Target: WXG100 family type VII secretion target, from Nocardioides.

Target sequence: MAAGDHRIDPEEIRLTASTITKMVADLETSKKTLDKAATDLTGGGSWSTPKASRKFDEQWKMWSDGLEKLLHVGPDFAKWLNNYANDADNFDQHYS

Starting binder, 64 residues: LLVLYILILLSFLAGIKKWFQDTKRDVQEEDPDGAESKNIARKIQKMIDEVKKMMAKLEDIKNN

This is the structural model for those sequences.
Amino acid sequence: MAAGDHRIDPEEIRLTASTITKMVADLETSKKTLDKAATDLTGGGSWSTPKASRKFDEQWKMWSDGLEKLLHVGPDFAKWLNNYANDADNFDQHYS
Amino acid sequence: LLVLYILILLSFLAGIKKWFQDTKRDVQEEDPDGAESKNIARKIQKMIDEVKKMMAKLEDIKNN
């Protein structure tokens, strides 16, 4: 019955944006942990074969850079969602 | 759209986890009884465990 009044709940959108932001922050923390672990593994003399150590380092850098780029999508999406929710609120307030 | 983003992240993390697992296996096969190989494998296993934790968190968000 109220379907024609409001299709999207701005607060639900903001909750989704908040979820994305927190999720990405937690994953960034874990990524930093992995980055430090990889440096410790290859840089502490643990790996006596320098070619293998260097290859691991180079491959992890590729994975780490890719993951960082994927994680950066989240904040951009969250920003877009928040802006959309704010626009919906302003429209509601103005024409309600 | 959040679920799609999570699925993409899970797929990427699974690739990382597989690479760590393959690397751990390769290190262990080269010198299975060596102290160096065991120490490297242990450190890689800790990295695998961290990726599994990341994936579990994403699964929880996807399902809730």

Every structure and every change in binding described here is computed, not measured in a laboratory.

## Step 1: L58K + I61L

The starting design is the first best design so far. Both mutations sit late in the binder's helix 2, where L58 contacts target M23 and L27, and I61 contacts M23. The pair far underperforms the starting design in silico, so neither mutation is kept. The model gives no trustworthy placement for the variant, which leaves its new contacts unknown. One possible reason is that K58 brings a charge to a greasy patch, but the pair does not separate the two effects.

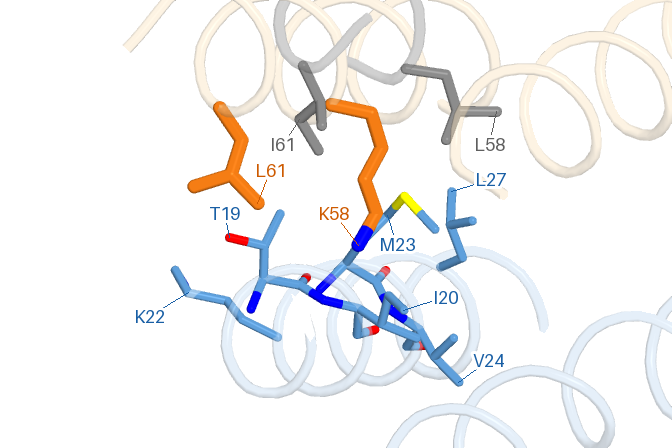
L58K + I61L laid onto the earlier design's pose, with old side chains in gray, new ones in orange and target residues, including M23 and L27, in blue. Throughout, dashed lines are the polar contacts of just the one model drawn; the discussion ignores those that don't recur across predictions.

## Step 2: V27R + I40F

V27, near the end of helix 1, touches target W47. I40, in helix 2, touches target L41 and the same W47. Predicted binding is much weaker with both mutations, and the best design so far stands. No reliable pose comes with the result, so the contacts cannot explain it. R27 may be the harder fit, since it swaps a small nonpolar side chain for a long charged one, though F40 could also be at fault.

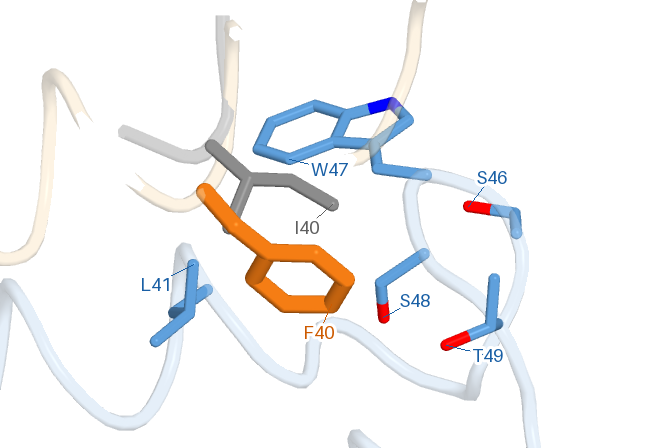
Close-up of I40F near target L41, W47 and neighboring loop residues.

## Step 3: F20Y + K57W

In helix 1, F20 lies against target F56 and W60, two aromatic residues. K57, in helix 2, has only marginal contact with target D26. The double mutant is predicted to weaken binding greatly and is dropped. Its interface is not modeled with confidence. Y20 adds a polar hydroxyl and W57 replaces a charged side chain with a bulky aromatic one; either change might matter, and nothing here tells them apart.

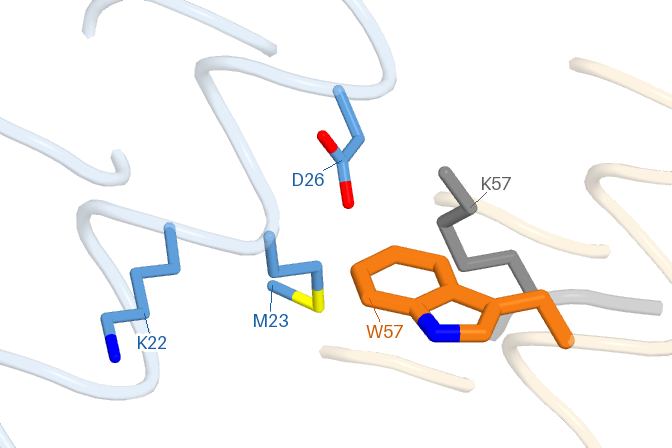
Close-up of K57W near target K22, M23 and D26.

## Step 4: L1R + Y5H

L1, in the loop at the start of the binder, contacts target F77. Y5, in helix 1, does more: it touches M23, V73 and G74 on the target, and its side chain hydrogen-bonds to the backbone of L70, L71 and G74. Together the mutations underperform the best design so far in silico, and neither is carried forward. R1 has no lasting contact with the target, while H5 keeps only the bond to the L70 backbone and contact with V73. Histidine is smaller than tyrosine, which may account for part of the lost contact.

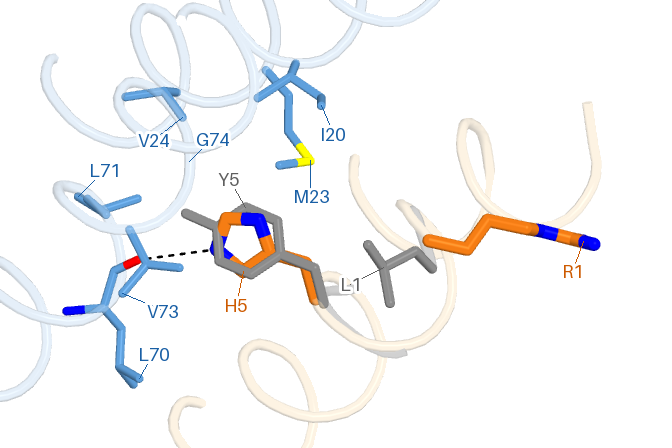
Close-up of L1R + Y5H near target M23, L70, V73 and G74.

## Step 5: L1F

This mutation tests position 1 alone, replacing the leucine that meets target F77 with a larger aromatic residue. Predicted binding is weaker, and L1 stays. F1 still touches F77, so the listed contacts do not explain the drop. What the result does suggest is that keeping this contact is not enough to preserve predicted binding.

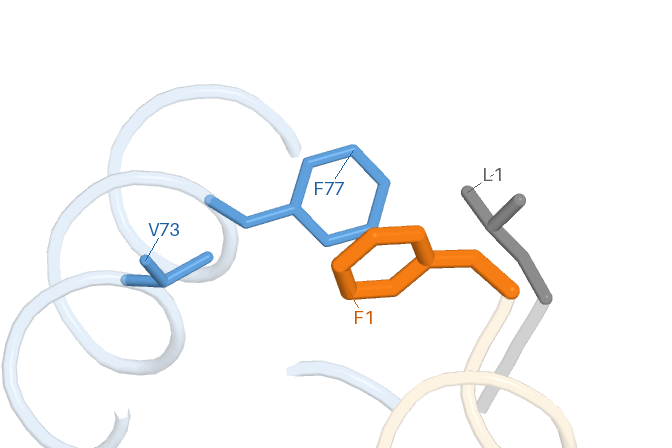
Close-up of L1F near target V73 and F77.

## Step 6: L9I

L9, in helix 1, makes only light contact with a nonpolar group on the target: M23, L27, L67, L70 and L71. Isoleucine has the same size and greasy character in a different shape. In silico, the variant performs about as well as the best design so far, which is retained. I9 sits more firmly against L27 and L70, yet this brings no clear predicted gain. The similar chemistry probably explains the small effect.

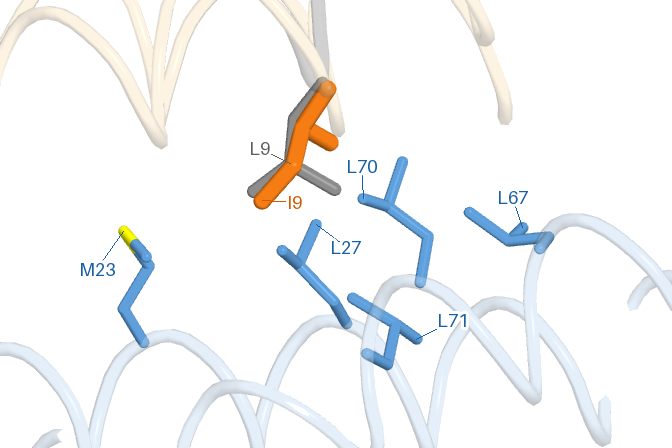
Close-up of L9I near target M23, L27, L67, L70 and L71.

## Step 7: M47E

M47, in the middle of helix 2, reaches target L34, A37, A38 and F56, an entirely nonpolar set. The mutation puts a negative charge there. It is predicted to weaken binding severely, and M47 is kept. E47 still touches L34 and A37 but loses A38 and F56. Elsewhere, the binder's I16 loses W60, and E36 loses both its contact with W47 and its bond to the S48 backbone; a new contact between binder E30 and target T49 does not make up for this. A charge among greasy residues is the likely problem.

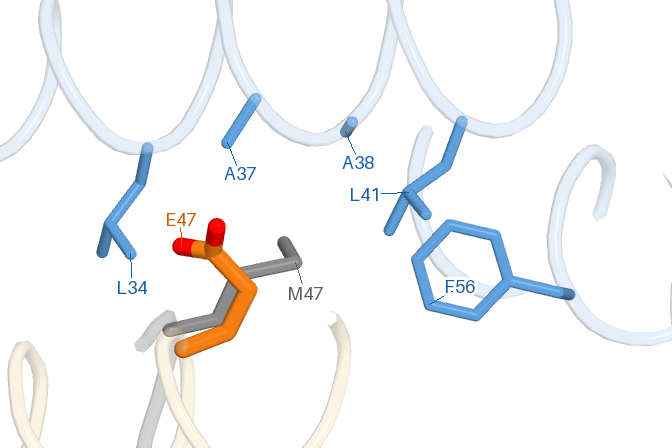
Close-up of M47E near target L34, A37, A38, L41 and F56.

## Step 8: Y5I

Here Y5 changes alone. The tyrosine that touches target M23, V73 and G74, and bonds to the backbone of L70, L71 and G74, becomes a branched aliphatic residue. The variant falls far behind the best design so far in silico and is set aside. The model does not settle on a dependable pose, so the new contacts are unknown. Isoleucine has no polar group in its side chain and cannot make tyrosine's hydrogen bonds, a plausible cause of the loss.

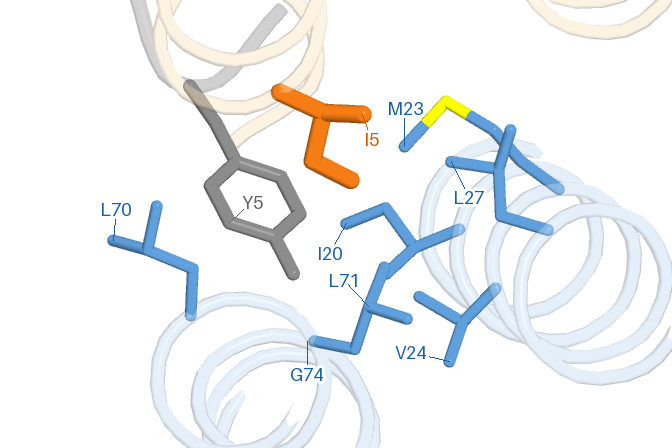
Y5I laid onto the earlier design's pose, near target M23, L70, L71 and G74.

## Step 9: I8F

I8, in helix 1, touches a single target residue, L70. Phenylalanine is also nonpolar but larger. Predicted binding is essentially unchanged, and the best design so far keeps I8. F8 no longer holds a stable contact with the target, which suggests that the contact between I8 and L70 adds little by itself.

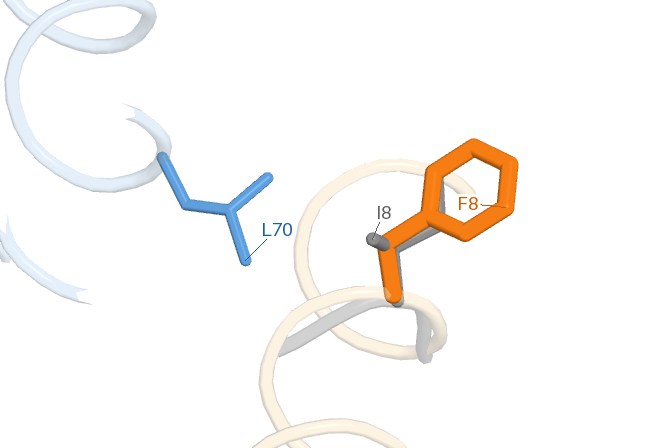
Close-up of I8F near target L70.

## Step 10: L9E + M47L

Two earlier positions return together. L9 lightly touches target M23, L27, L67, L70 and L71, while M47 contacts L34, A37, A38 and F56. The combination is predicted to bind far more weakly, so both original residues remain. E9 rests against L70, and L47 keeps L34, A37 and A38 but not F56. The binder's E50 also loses its contact and hydrogen bond with target S30, although K57 gains a bond to that serine. The charge of E9 near leucines is a likely burden, but the share owed to M47L is unresolved.

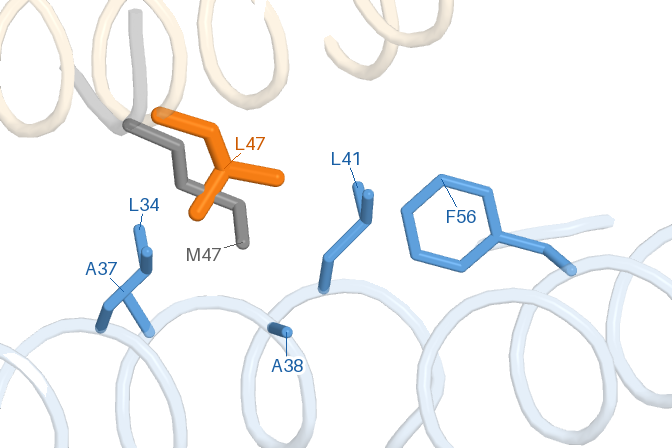
Close-up of M47L near target L34, A37, A38, L41 and F56.

## Step 11: Y5L

Y5 changes alone again, this time to leucine. At stake are its contacts with target M23, V73 and G74 and its side-chain bonds to the backbone of L70, L71 and G74. The mutation greatly underperforms in silico, and Y5 is retained. L5 has only slight contact with M23 and G74, and all the tyrosine's hydrogen bonds are gone. A new bond from binder E36 to the W47 backbone does not offset this. As with isoleucine, the lack of a polar group is a reasonable explanation.

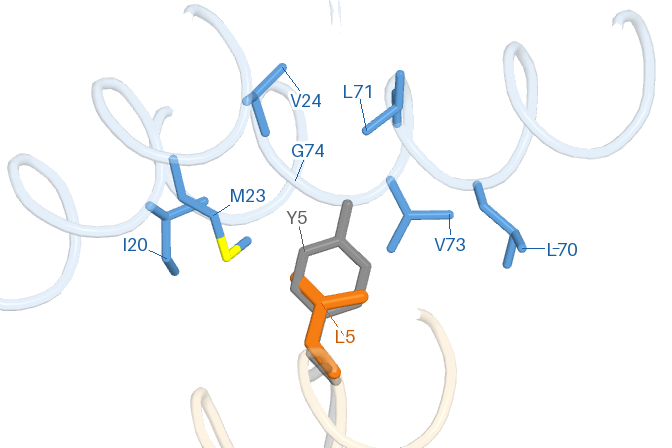
Close-up of Y5L near target M23, L70, L71, V73 and G74.

## Step 12: Y5F + F12G

Y5F keeps the aromatic ring but removes the hydroxyl. F12G, further along helix 1, removes a side chain that touches target W63, G66, L67 and L70. The pair is predicted to bind much more weakly, and neither mutation is adopted. F5 contacts M23, L70 and G74 without the hydrogen bonds; G12 just grazes W63, and binder L13 loses L67. Both the missing hydroxyl and the missing side chain could contribute, and glycine can also loosen a helix.

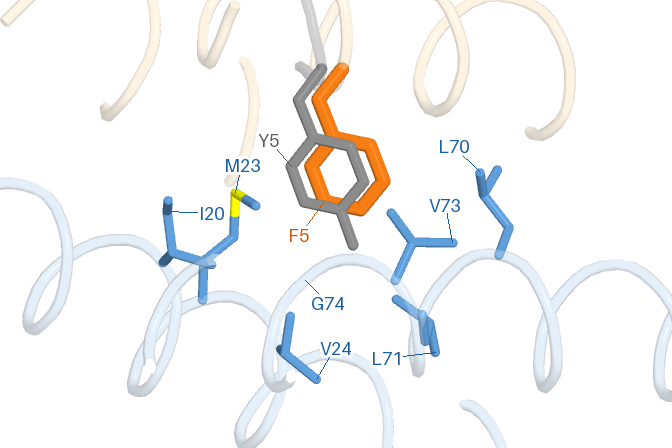
Close-up of Y5F near target M23, L70, L71, V73 and G74.

## Step 13: V27P

V27 in helix 1, which touches target W47, becomes proline. In silico, the variant performs far worse than the best design so far, and V27 stays. There is no dependable pose from which to read its contacts. Proline is nonpolar like valine, but it commonly disrupts helices, so damage to the binder's own shape is a likely cause.

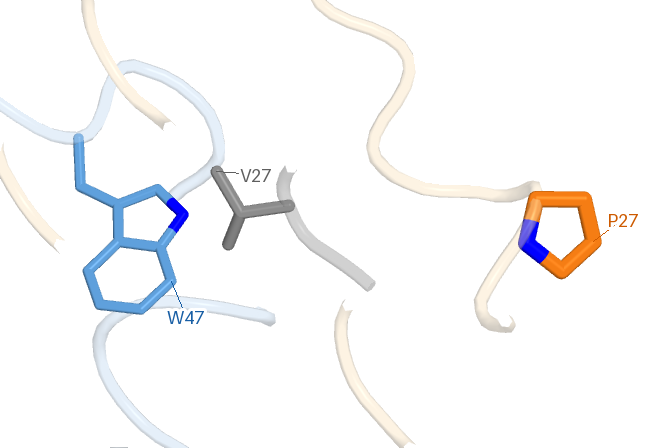
V27P laid onto the earlier design's pose, near target W47.

## Step 14: I16T

I16, in helix 1, lies against two target tryptophans, W60 and W63. Threonine is smaller and more polar. Predicted binding is weaker, though not drastically so, and I16 is kept. T16 holds on to W63 but loses W60. The binder's L13 also loses L67, and K43 loses its bond to S46. A smaller nonpolar surface facing the tryptophans probably contributes.

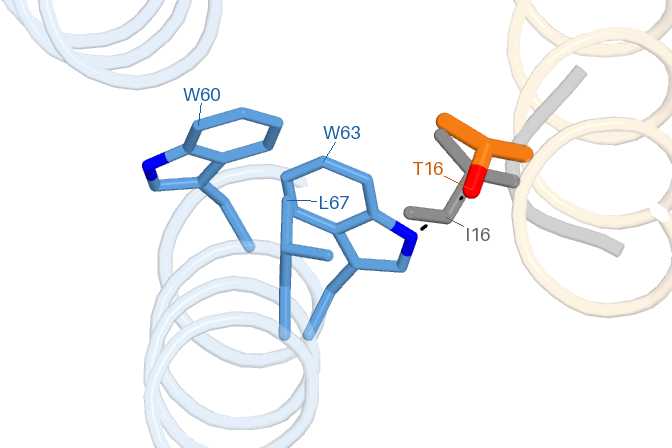
Close-up of I16T near target W60, W63 and L67.

## Step 15: L1G + F20E

L1 contacts target F77 from the loop, and F20 contacts target F56 and W60 from helix 1. One becomes glycine, the other a charged residue. This pair is predicted to weaken binding by a wide margin and is rejected. The model offers no pose worth reading for contacts. A negative charge facing two aromatic residues is a likely source of trouble, but L1G may also play a part.

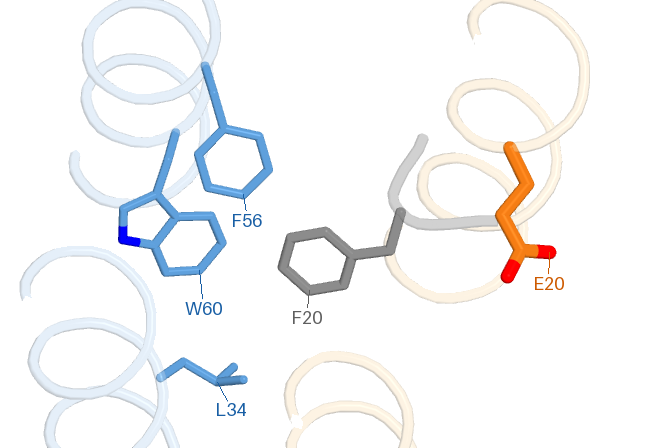
F20E laid onto the earlier design's pose, near target L34, F56 and W60.

## Step 16: F12Y + E50A

F12 touches target W63, G66, L67 and L70. E50, in helix 2, hydrogen-bonds to S30 and also contacts T33 and L34. Together, the mutations leave predicted binding about level, so the best design so far is unchanged. Y12 keeps all of F12's contacts and adds side-chain bonds to the backbone of W63 and L67, while A50 retains only a faint contact with L34. Gains at one site may balance losses at the other, but the pair cannot show that.

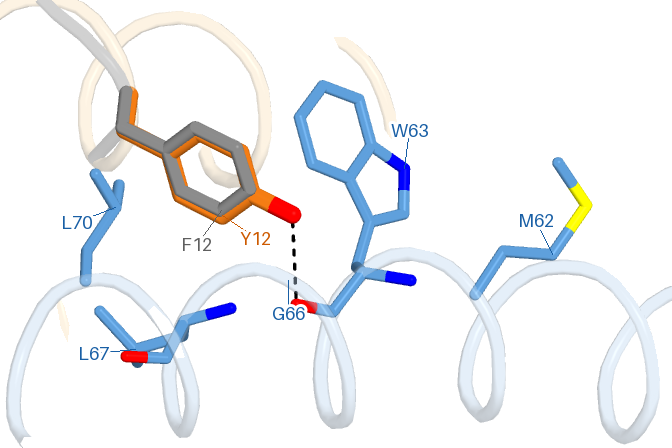
Close-up of F12Y near target M62, W63, G66, L67 and L70.

## Step 17: F12N + K43R

F12 again starts with target W63, G66, L67 and L70, and is replaced by a smaller, polar residue. K43, in helix 2, touches L41 and hydrogen-bonds to S46; arginine keeps its positive charge. The pair outperforms the best design so far in silico, and both mutations are carried forward. N12 retains only L70. R43 keeps its earlier contacts and adds a side-chain bond to the D40 backbone. That bond may help, but the contacts lost at position 12 leave the improvement only partly explained.

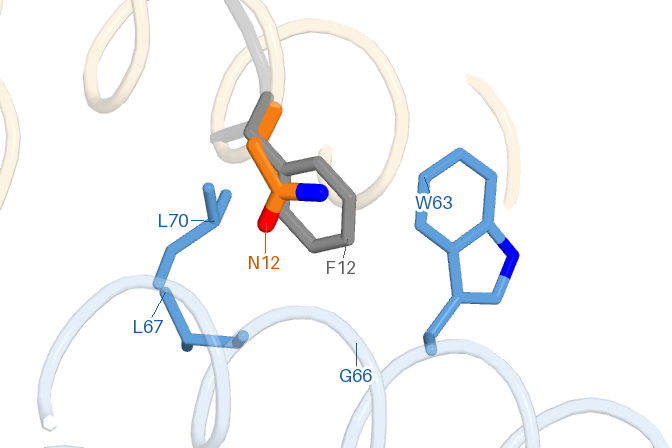
Close-up of F12N near target W63, G66, L67 and L70.

## Step 18: L1S

On this new background, L1 still touches target F77. Serine is smaller and polar. Predicted binding is stronger, and L1S joins F12N and K43R in the best design so far. S1 makes no lasting contact with the target, while neighboring L2 gains one with M23. Easing a bulky greasy residue out of the loop may help L2 settle, though the contacts do not prove it.

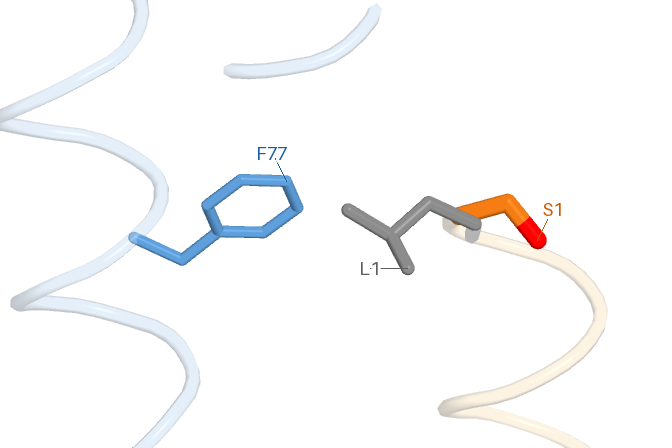
Close-up of L1S near target F77.

## Step 19: R43K

This mutation returns position 43 to lysine while F12N and L1S stay in place. R43 bonds to the D40 backbone and to S46, and touches L41. The change makes no clear difference to predicted binding, and R43 is retained. K43 keeps L41 and S46 and forms a salt bridge with D40 in place of the backbone bond. Both residues are positively charged, which likely explains why they are interchangeable here.

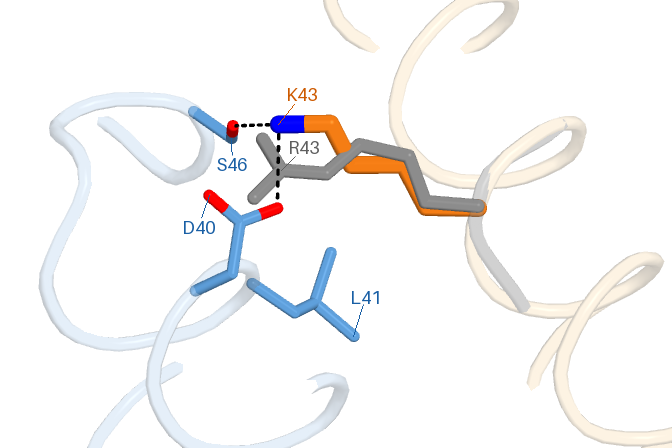
Close-up of R43K near target D40, L41 and S46.

## The resulting design

The overall best is the design from Step 18, which carries L1S, F12N and K43R. It is predicted to bind far more strongly than the starting design, with a confidently modeled interface.

Final binder: SLVLYILILLSNLAGIKKWFQDTKRDVQEEDPDGAESKNIARRIQKMIDEVKKMMAKLEDIKNN

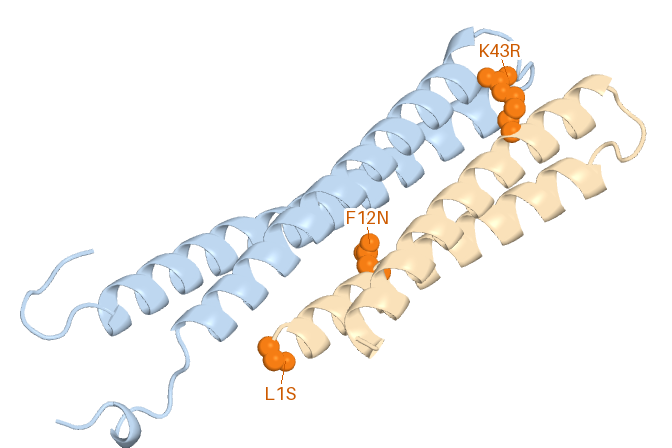
The whole final complex, with the target in pale blue, the binder in pale orange and the side chains that differ from the start as orange spheres.

## What this target wants from a binder

The predictions favor a largely nonpolar surface across both binder helices, with polar groups at selected points. Y5 is the clearest requirement: isoleucine and leucine each fail badly alone, while histidine and phenylalanine were tried only in losing pairs. An aromatic ring with a hydroxyl suits this site, where the target offers both greasy side chains and open backbone.

M47 calls for an uncharged, nonpolar side chain against L34, A37, A38 and F56; glutamate is strongly disfavored, and leucine remains unresolved. I16 favors nonpolar bulk against W60 and W63. F20 probably does too, facing F56 and W60, but its mutations came only in pairs. At V27, proline is best avoided.

Other positions are more forgiving. L9I and I8F change little. Position 43 accepts either lysine or arginine near D40 and S46. Since reverting K43R costs nothing clear, F12N may supply most of the gain in Step 17, even though it gives up contacts. At position 1, serine is favored over leucine, and phenylalanine is not, despite touching F77. The predictions therefore favor judging a mutation by its effect on the whole interface, not by its contact count alone.